The target is molybdenum cofactor biosynthesis protein MoaE from Nitrososphaerota, a subunit of molybdopterin synthase. The site spans helices, strands and the loops between them, mixing exposed hydrophobic side chains with charged ones. A minibinder of 83 residues meets it through its second and third helices.

Target sequence: MSSEAKLIKDEIDIDEIVKEIAAKNHESNAIVIYVGYVKRKVDGHNVNWLSCEPHEQYALKLLNNIIDEERMDEGISCIRIYHRVGRLKPGEPISYIFVSAKNRVKAFEKARKVLERVKRESMIFKMESRDDGDFLVLGDGRRLRIK

Starting binder: DVDELEEALEEIIEALKKLLKYPGHKDKKFYTAVEVLKYLFWQLLKKLAKMGSSKKIKKKAQKLADRLFEAFRKIQKAAEEED

All structures and outcomes here are predictions from a structural model, plausible but not confirmed by experiment. Each mutant is made from, and compared with, the incumbent, the best design so far.

At the outset, binder helix 2 lays Glu35, Tyr39 and Trp42 against the target's strands, at Leu138, Leu136 and Phe125 respectively. Binder helix 3 runs from target Tyr58 past Leu62 to a charged patch of target Glu69, Arg117 and Glu121.

## Mutant 1: E35I

E35I, in helix 2, is predicted to impair binding. Binder Glu35 rests against target Leu138, which might seem a natural partner for isoleucine, yet the mutant cannot be placed on the target with confidence. The position may need glutamate's charge or flexibility. The starting design remains the incumbent.

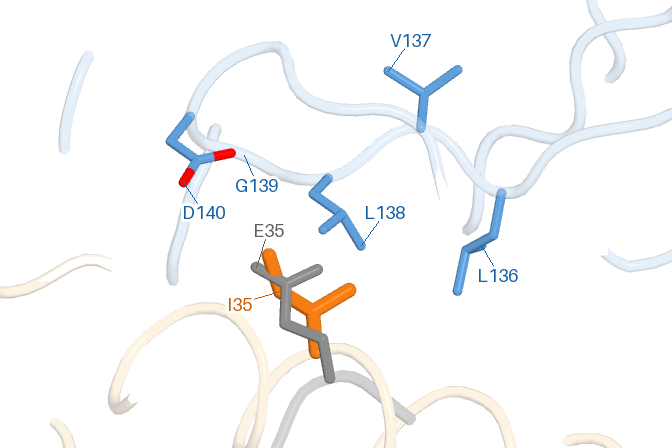
E35I, with the old side chain in gray, the new one in orange, and target residues including Leu136, Leu138 and Asp140 in blue. Here and below, any dashes link polar atoms that lie close in one sampled model; the discussion ignores those that don't recur across predictions.

## Mutant 2: Y39F

With Y39F, in helix 2, predicted binding is essentially unchanged. Binder Tyr39 lies against target Leu136, and phenylalanine keeps that contact while also reaching target Met127. The hydroxyl appears dispensable in this setting, but removing it brings no clear benefit, so tyrosine stays.

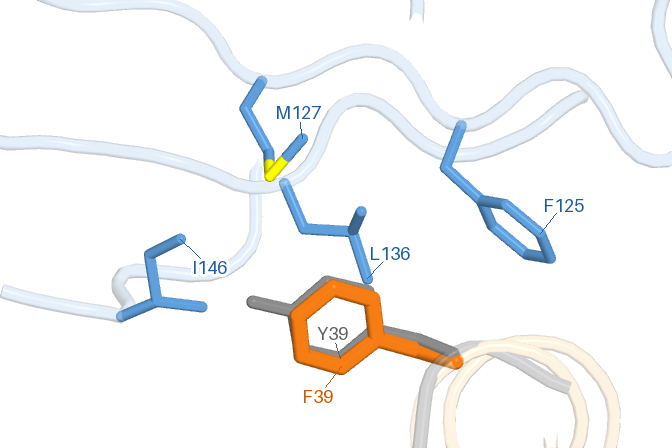
Y39F beside target Phe125, Met127, Leu136 and Ile146.

## Mutant 3: E80D

E80D, near the end of helix 3, is expected neither to help nor to hurt. Binder Glu80 touches target Arg117 and sits near the like charge of target Glu121. The shorter aspartate forms a salt bridge with target Arg120 but remains close to Glu121. Elsewhere, binder Thr32 gains target Leu144, binder Lys28 loses target Arg142, and binder Arg73 loses its salt bridge to target Glu69. These shifts may cancel, and the edit is dropped.

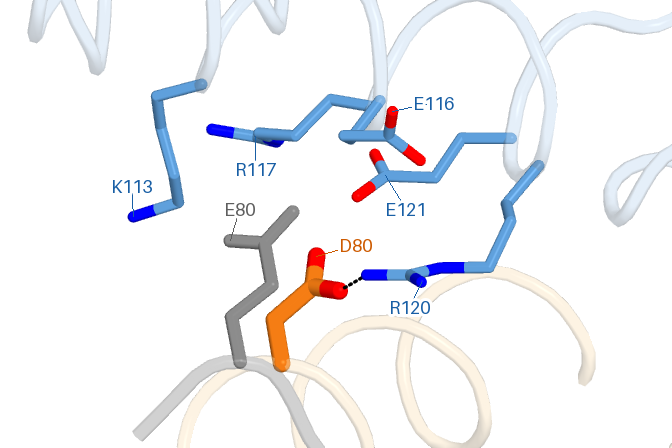
E80D with target Arg117, Arg120 and Glu121.

## Mutant 4: E35R, Q62G, E70V

Combining E35R in helix 2 with Q62G and E70V in helix 3 gives a predicted loss. In the incumbent, Glu35 touches target Leu138, Gln62 hydrogen-bonds to target Gln57 and Tyr58, and Glu70 has no lasting partner on the target. No reliable complex emerges for the mutant. The charge reversal could be responsible, as could glycine, which removes a bonding side chain and tends to loosen helices. None of the edits is kept.

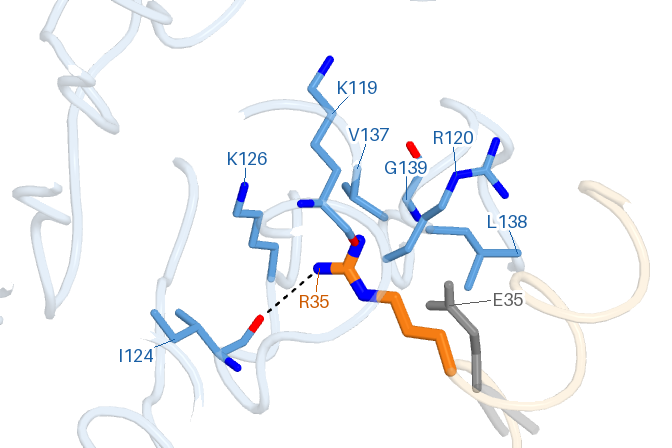
E35R near target Lys119, Arg120, Leu138 and Gly139.

## Mutant 5: Y39V

Y39V reduces predicted binding and is discarded. The helix 2 ring that lies on target Leu136 gives way to a short, branched side chain, and the binder's placement becomes uncertain. Since phenylalanine is tolerated here, hydrophobicity alone seems insufficient: the position probably needs the reach and broad face of a ring.

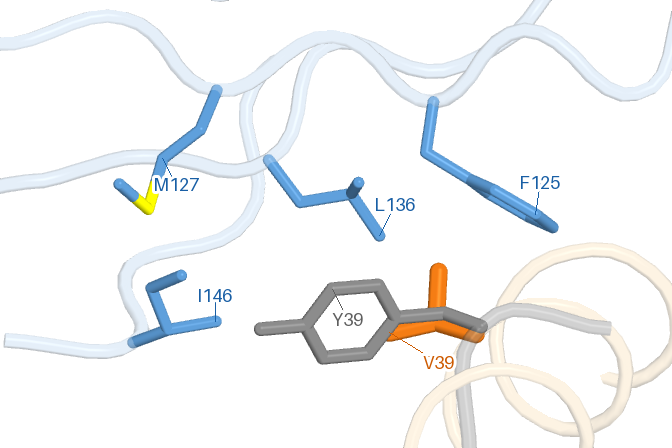
Y39V with target Phe125, Met127, Leu136 and Ile146.

## Mutant 6: Q43Y

Q43Y, in helix 2, is expected to hurt. Binder Gln43 makes no consistent contact with the target, and the tyrosine mutant has no trustworthy bound arrangement, so contacts do not explain the result. Glutamine stays.

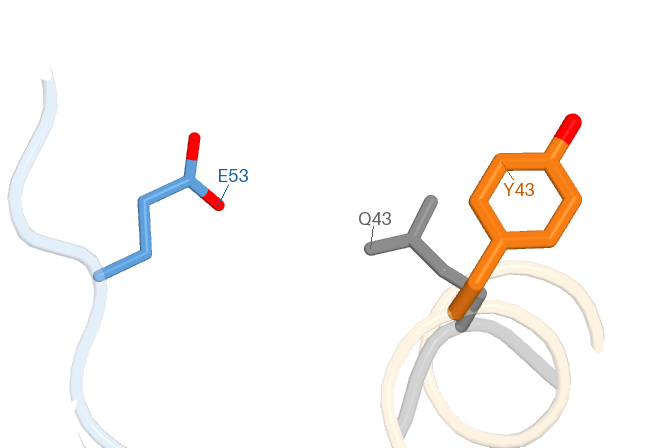
Q43Y and target Glu53.

## Mutant 7: K46L, E80Q

K46L in helix 2 and E80Q in helix 3 are together predicted to impair binding. Leucine cannot replace the salt bridge from binder Lys46 to target Glu53, while glutamine removes the binder's negative charge beside target Arg117 and Glu121. The lost bridge is a reasonable suspect, but the mutant's position is unresolved and neither edit is tested alone. Both are set aside.

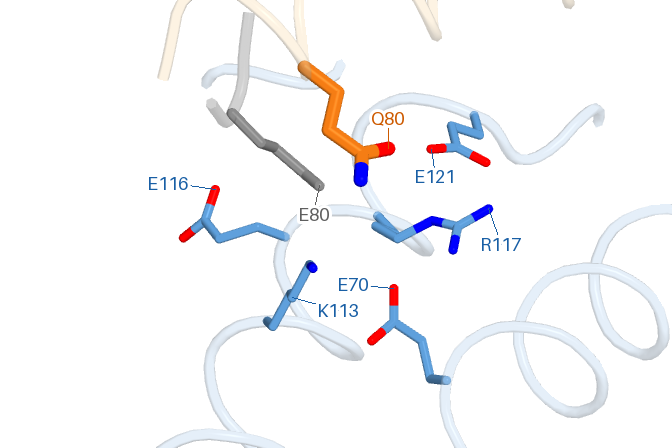
E80Q laid onto the earlier design's pose, with target Lys113, Arg117 and Glu121.

## Mutant 8: K38Y, W42I, Q62W

Predicted binding is reduced by K38Y and W42I in helix 2 with Q62W in helix 3. Binder Lys38 hydrogen-bonds to the target backbone at Arg120 and Ser122, binder Trp42 covers target Pro54, His55 and Phe125, and binder Gln62 bonds to target Gln57 and Tyr58. With all these side chains reshaped, the model settles on no convincing complex. The blame cannot be divided, and the incumbent stands.

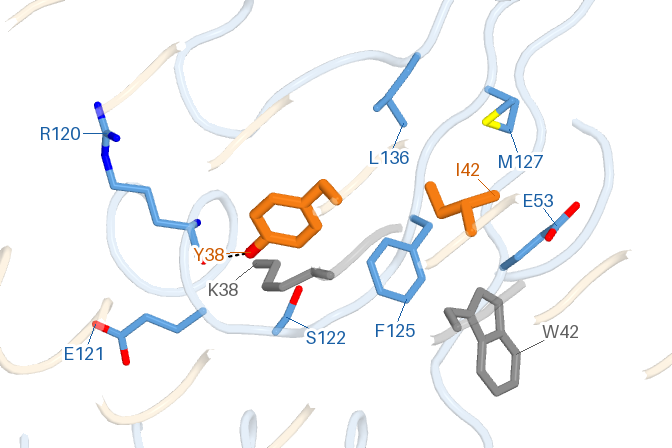
K38Y and W42I with target Glu53, Arg120, Ser122 and Phe125.

## Mutant 9: E80Y

E80Y leaves predicted binding about where it is. Tyrosine spreads over target Arg117, Arg120 and Glu121 without glutamate's charge, and binder Trp42 picks up target Met127. Simply relieving the repulsion from Glu121 is apparently not enough, and the edit is not carried forward.

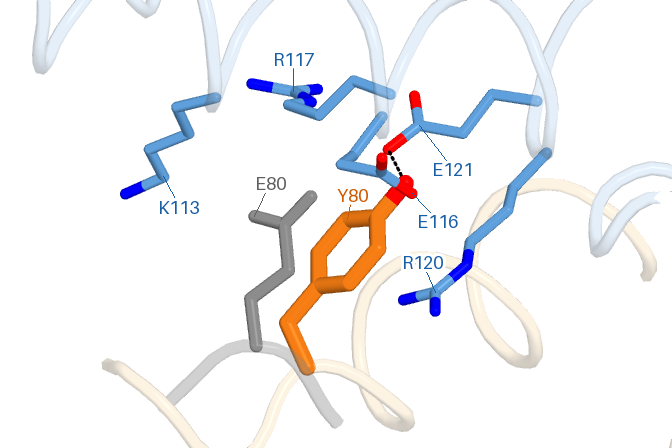
E80Y beside target Arg117, Arg120 and Glu121.

## Mutant 10: Y39T, F69Y, F72Y

Y39T in helix 2, with F69Y and F72Y in helix 3, is a predicted loss. Beforehand, binder Tyr39 touches target Leu136, binder Phe69 touches target Lys61 and Leu62, and binder Phe72 has no stable target contact. The mutant's contacts are too uncertain to read. Threonine is short and branched like valine, which casts suspicion on Y39T without isolating it. The whole set is rejected.

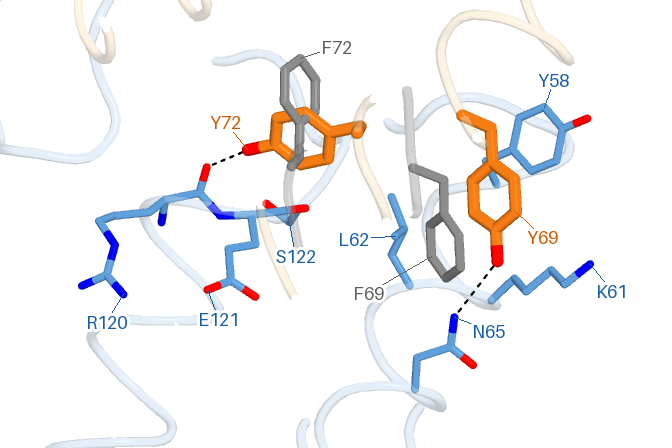
F69Y and F72Y with target Tyr58, Leu62, Asn65 and Glu121.

## Mutant 11: E80R

E80R is predicted to improve binding. Where glutamate faces a like charge, the long, positive arginine forms salt bridges with target Glu69 and Glu121. It still lies against target Arg117, despite their shared charge. In helix 2, binder Tyr31 also gains hydrogen bonds to the target backbone at Gly139 and Asp140. Because aspartate and tyrosine make little difference, pairing with the target's acids is the likely benefit. This mutant becomes the incumbent.

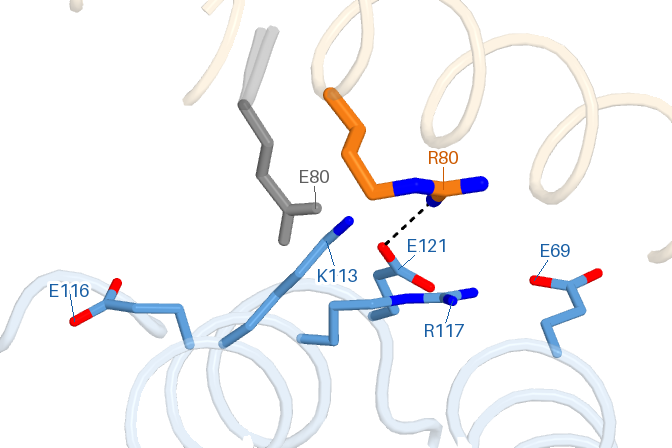
E80R with target Glu69, Arg117 and Glu121.

## Mutant 12: F69Y

F69Y on its own is a predicted gain and is kept. The helix 3 ring stays against target Tyr58, Lys61 and Leu62 and adds a hydrogen bond to target Asn65, although binder Tyr31 loses part of its hold on target Gly139 and Asp140. The hydroxyl seems to find a polar partner without disturbing the ring's packing. The same edit appears in mutant 10, so a rejected combination can conceal a useful change.

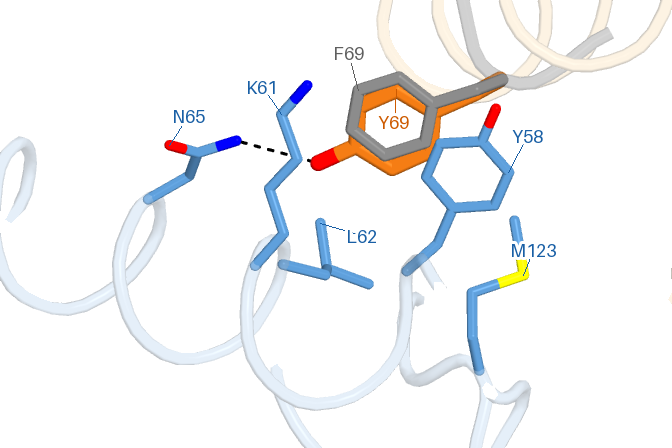
F69Y among target Tyr58, Lys61, Leu62 and Asn65.

## Mutant 13: K38A, K74A

K38A in helix 2 and K74A in helix 3 are together expected to help. In the incumbent, Lys38 bonds to the backbone of target Ser122 and touches target Met123 and Phe125, whereas alanine only grazes Phe125. Binder Tyr39 now reaches that ring, while binder Gln62 and Asp66 lose hydrogen bonds to target Tyr58. Position 74 has no regular target contact either way. Alanine may make room for Tyr39 or steady the helices, but neither edit can claim the credit alone. Both are carried forward.

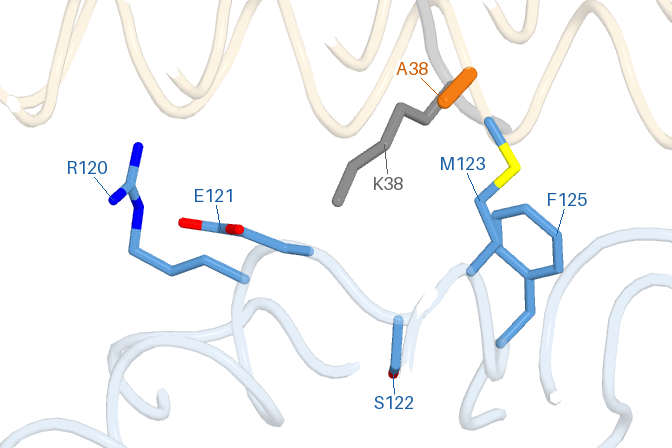
K38A near target Ser122, Met123 and Phe125.

## Mutant 14: K28E, Y39F

Pairing K28E with Y39F, both in helix 2, reduces predicted binding. Binder Lys28 leans on target Arg142; glutamate turns this into a salt bridge but also approaches the negative target Asp140. Binder Phe39 retains target Phe125, Met127 and Leu136 but lacks tyrosine's contact with target Ile146. The earlier neutrality of Y39F points toward K28E, though the ring's surroundings have since changed. Neither is adopted.

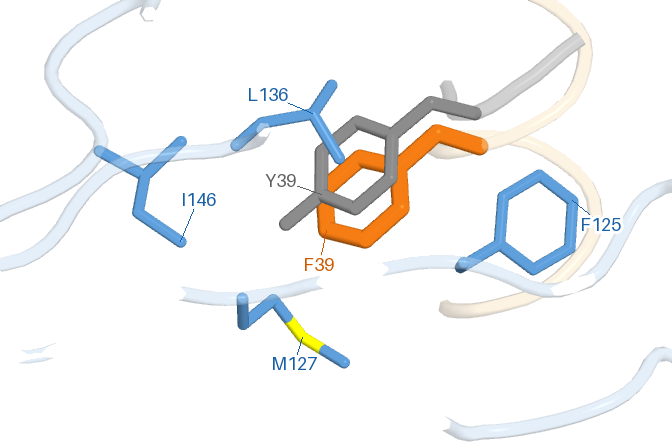
Y39F with target Phe125, Met127, Leu136 and Ile146.

## Mutant 15: W42V, Y69F

W42V in helix 2 with Y69F in helix 3 is expected to hurt. Binder Trp42 spans target Glu53, His55, Phe125 and Met127, of which valine reaches only Phe125. Reverting position 69 removes the hydrogen bond to target Asn65. Binder Leu68 and Gln76 gain contacts with target Met123 and Arg120 respectively, while binder Arg73 leaves target Leu62. Both edits plausibly cost something, and the incumbent holds.

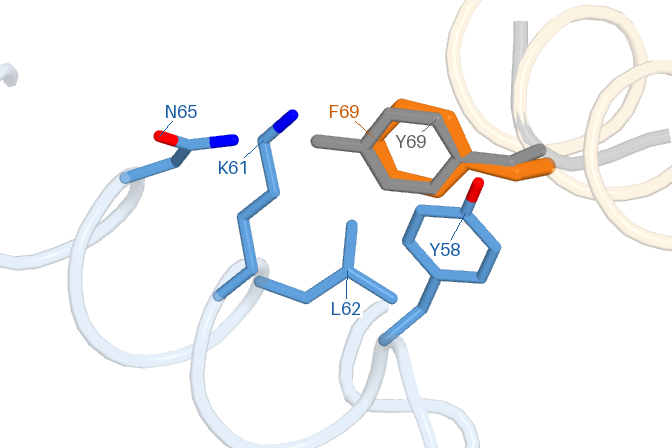
Y69F beside target Tyr58, Lys61, Leu62 and Asn65.

## Mutant 16: T32D, K60R, Q76F

Predicted binding is improved by T32D in helix 2 with K60R and Q76F in helix 3. Binder Thr32 hydrogen-bonds to target Arg142; aspartate forms salt bridges with target Arg120 and Arg142 and touches Leu138, though target Asp140 is close. Binder Phe76 trades glutamine's hydrogen bond to the Arg120 backbone for packing across target Arg120 and Glu121. Position 60 stays out of steady contact.

Binder Glu35 also gains a salt bridge to target Arg120, and binder Val36 and Phe72 meet target Leu138 and Leu62 respectively. Enclosing Arg120 with acids and a ring may explain the result, although no edit is isolated. All three enter the incumbent.

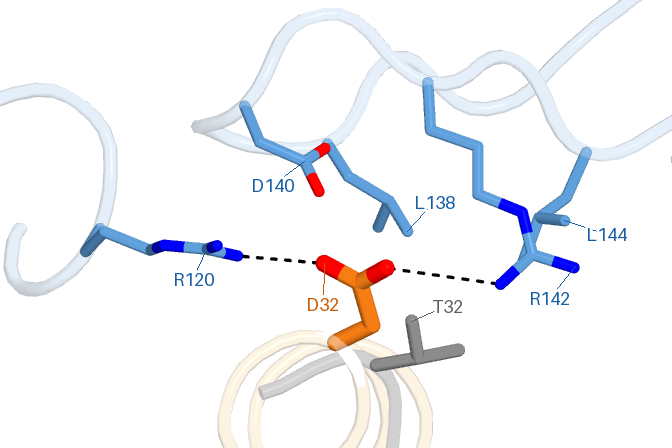
T32D with target Arg120, Leu138, Asp140 and Arg142.

## Mutant 17: F76Y, R80Y

F76Y and R80Y, both in helix 3, bring a large predicted loss. Binder Tyr80 lies against target Lys113 and Arg117, giving up arginine's salt bridges to target Glu69 and Glu121. Binder Tyr76 keeps Glu121 but shifts from target Arg120 to Leu62. Binder Asp32 also loses its bridge to Arg120, and binder Val36 parts from target Leu138. The missing charge pairs probably matter, though F76Y may share the blame. Both edits are discarded.

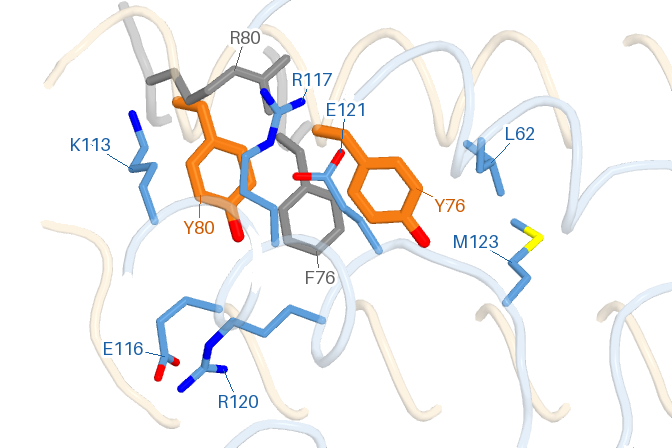
R80Y and F76Y with target Leu62, Lys113, Arg117, Arg120 and Glu121.

## Mutant 18: K28N, L68M, F72Y

K28N in helix 2, with L68M and F72Y in helix 3, is predicted to improve binding. Binder Lys28 only brushes target Arg120 and Asp140, whereas asparagine hydrogen-bonds to the former and rests on the latter. Flexible binder Met68 settles against target Met123, which leucine hardly reaches. Binder Tyr72 keeps phenylalanine's contacts with target Leu62, Glu121 and Met123, and adds hydrogen bonds to the target backbone at Arg120 and Glu121. Any of these could contribute, and all are kept.

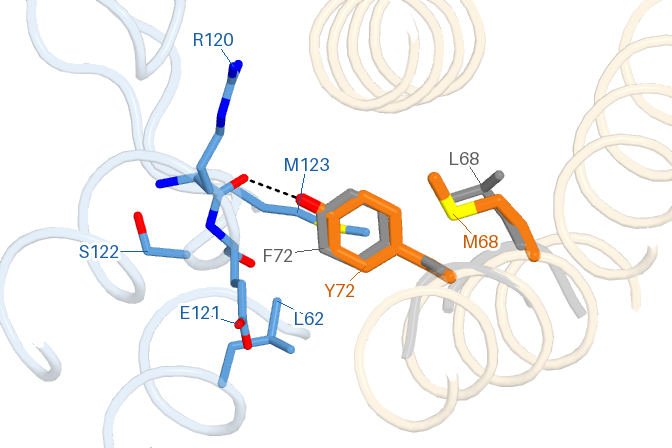
F72Y and L68M with target Leu62, Arg120, Glu121 and Met123.

## The resulting design

Mutant 18 is the best design overall, with predicted binding far better than at the start and a confidently modelled interface. It carries K28N, T32D, K38A, K60R, L68M, F69Y, F72Y, K74A, Q76F and E80R.

Final binder: DVDELEEALEEIIEALKKLLKYPGHKDNKFYDAVEVLAYLFWQLLKKLAKMGSSKKIKKRAQKLADRMYEAYRAIFKAAREED

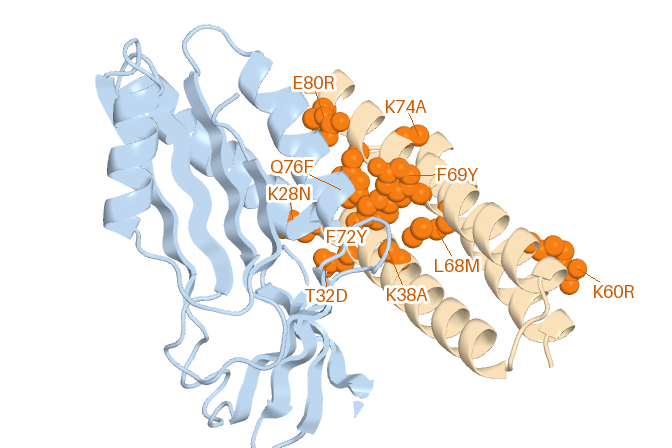
The whole final complex, with the target in pale blue, the binder in pale orange and side chains that differ from the start as orange spheres.

## What this target wants

On binder helix 2, the predictions favor large aromatics at positions 39 and 42 to cover target Phe125, Met127 and Leu136, with a small alanine accommodated at 38. Complementary charges flank this patch: acids at binder 32 and 35 for target Arg120, with 32 also reaching target Arg142, and lysine at 46 for target Glu53.

On helix 3, the clearest preferences, each supported by a single edit, are arginine at 80 for target Glu69 and Glu121, and tyrosine at 69 to pack by target Leu62 while bonding to Asn65. Binder Met68, Tyr72 and Phe76 fill out the contact with target Arg120, Glu121 and Met123, but like binder Asn28, Asp32 and Ala38, they are supported only in combinations.

The predictions argue against isoleucine at binder 35, valine at 39 and tyrosine at 43. Less directly, they discourage shrinking binder Trp42, placing an acid at 28 beside target Asp140, and giving up the salt bridges of binder Lys46 or Arg80.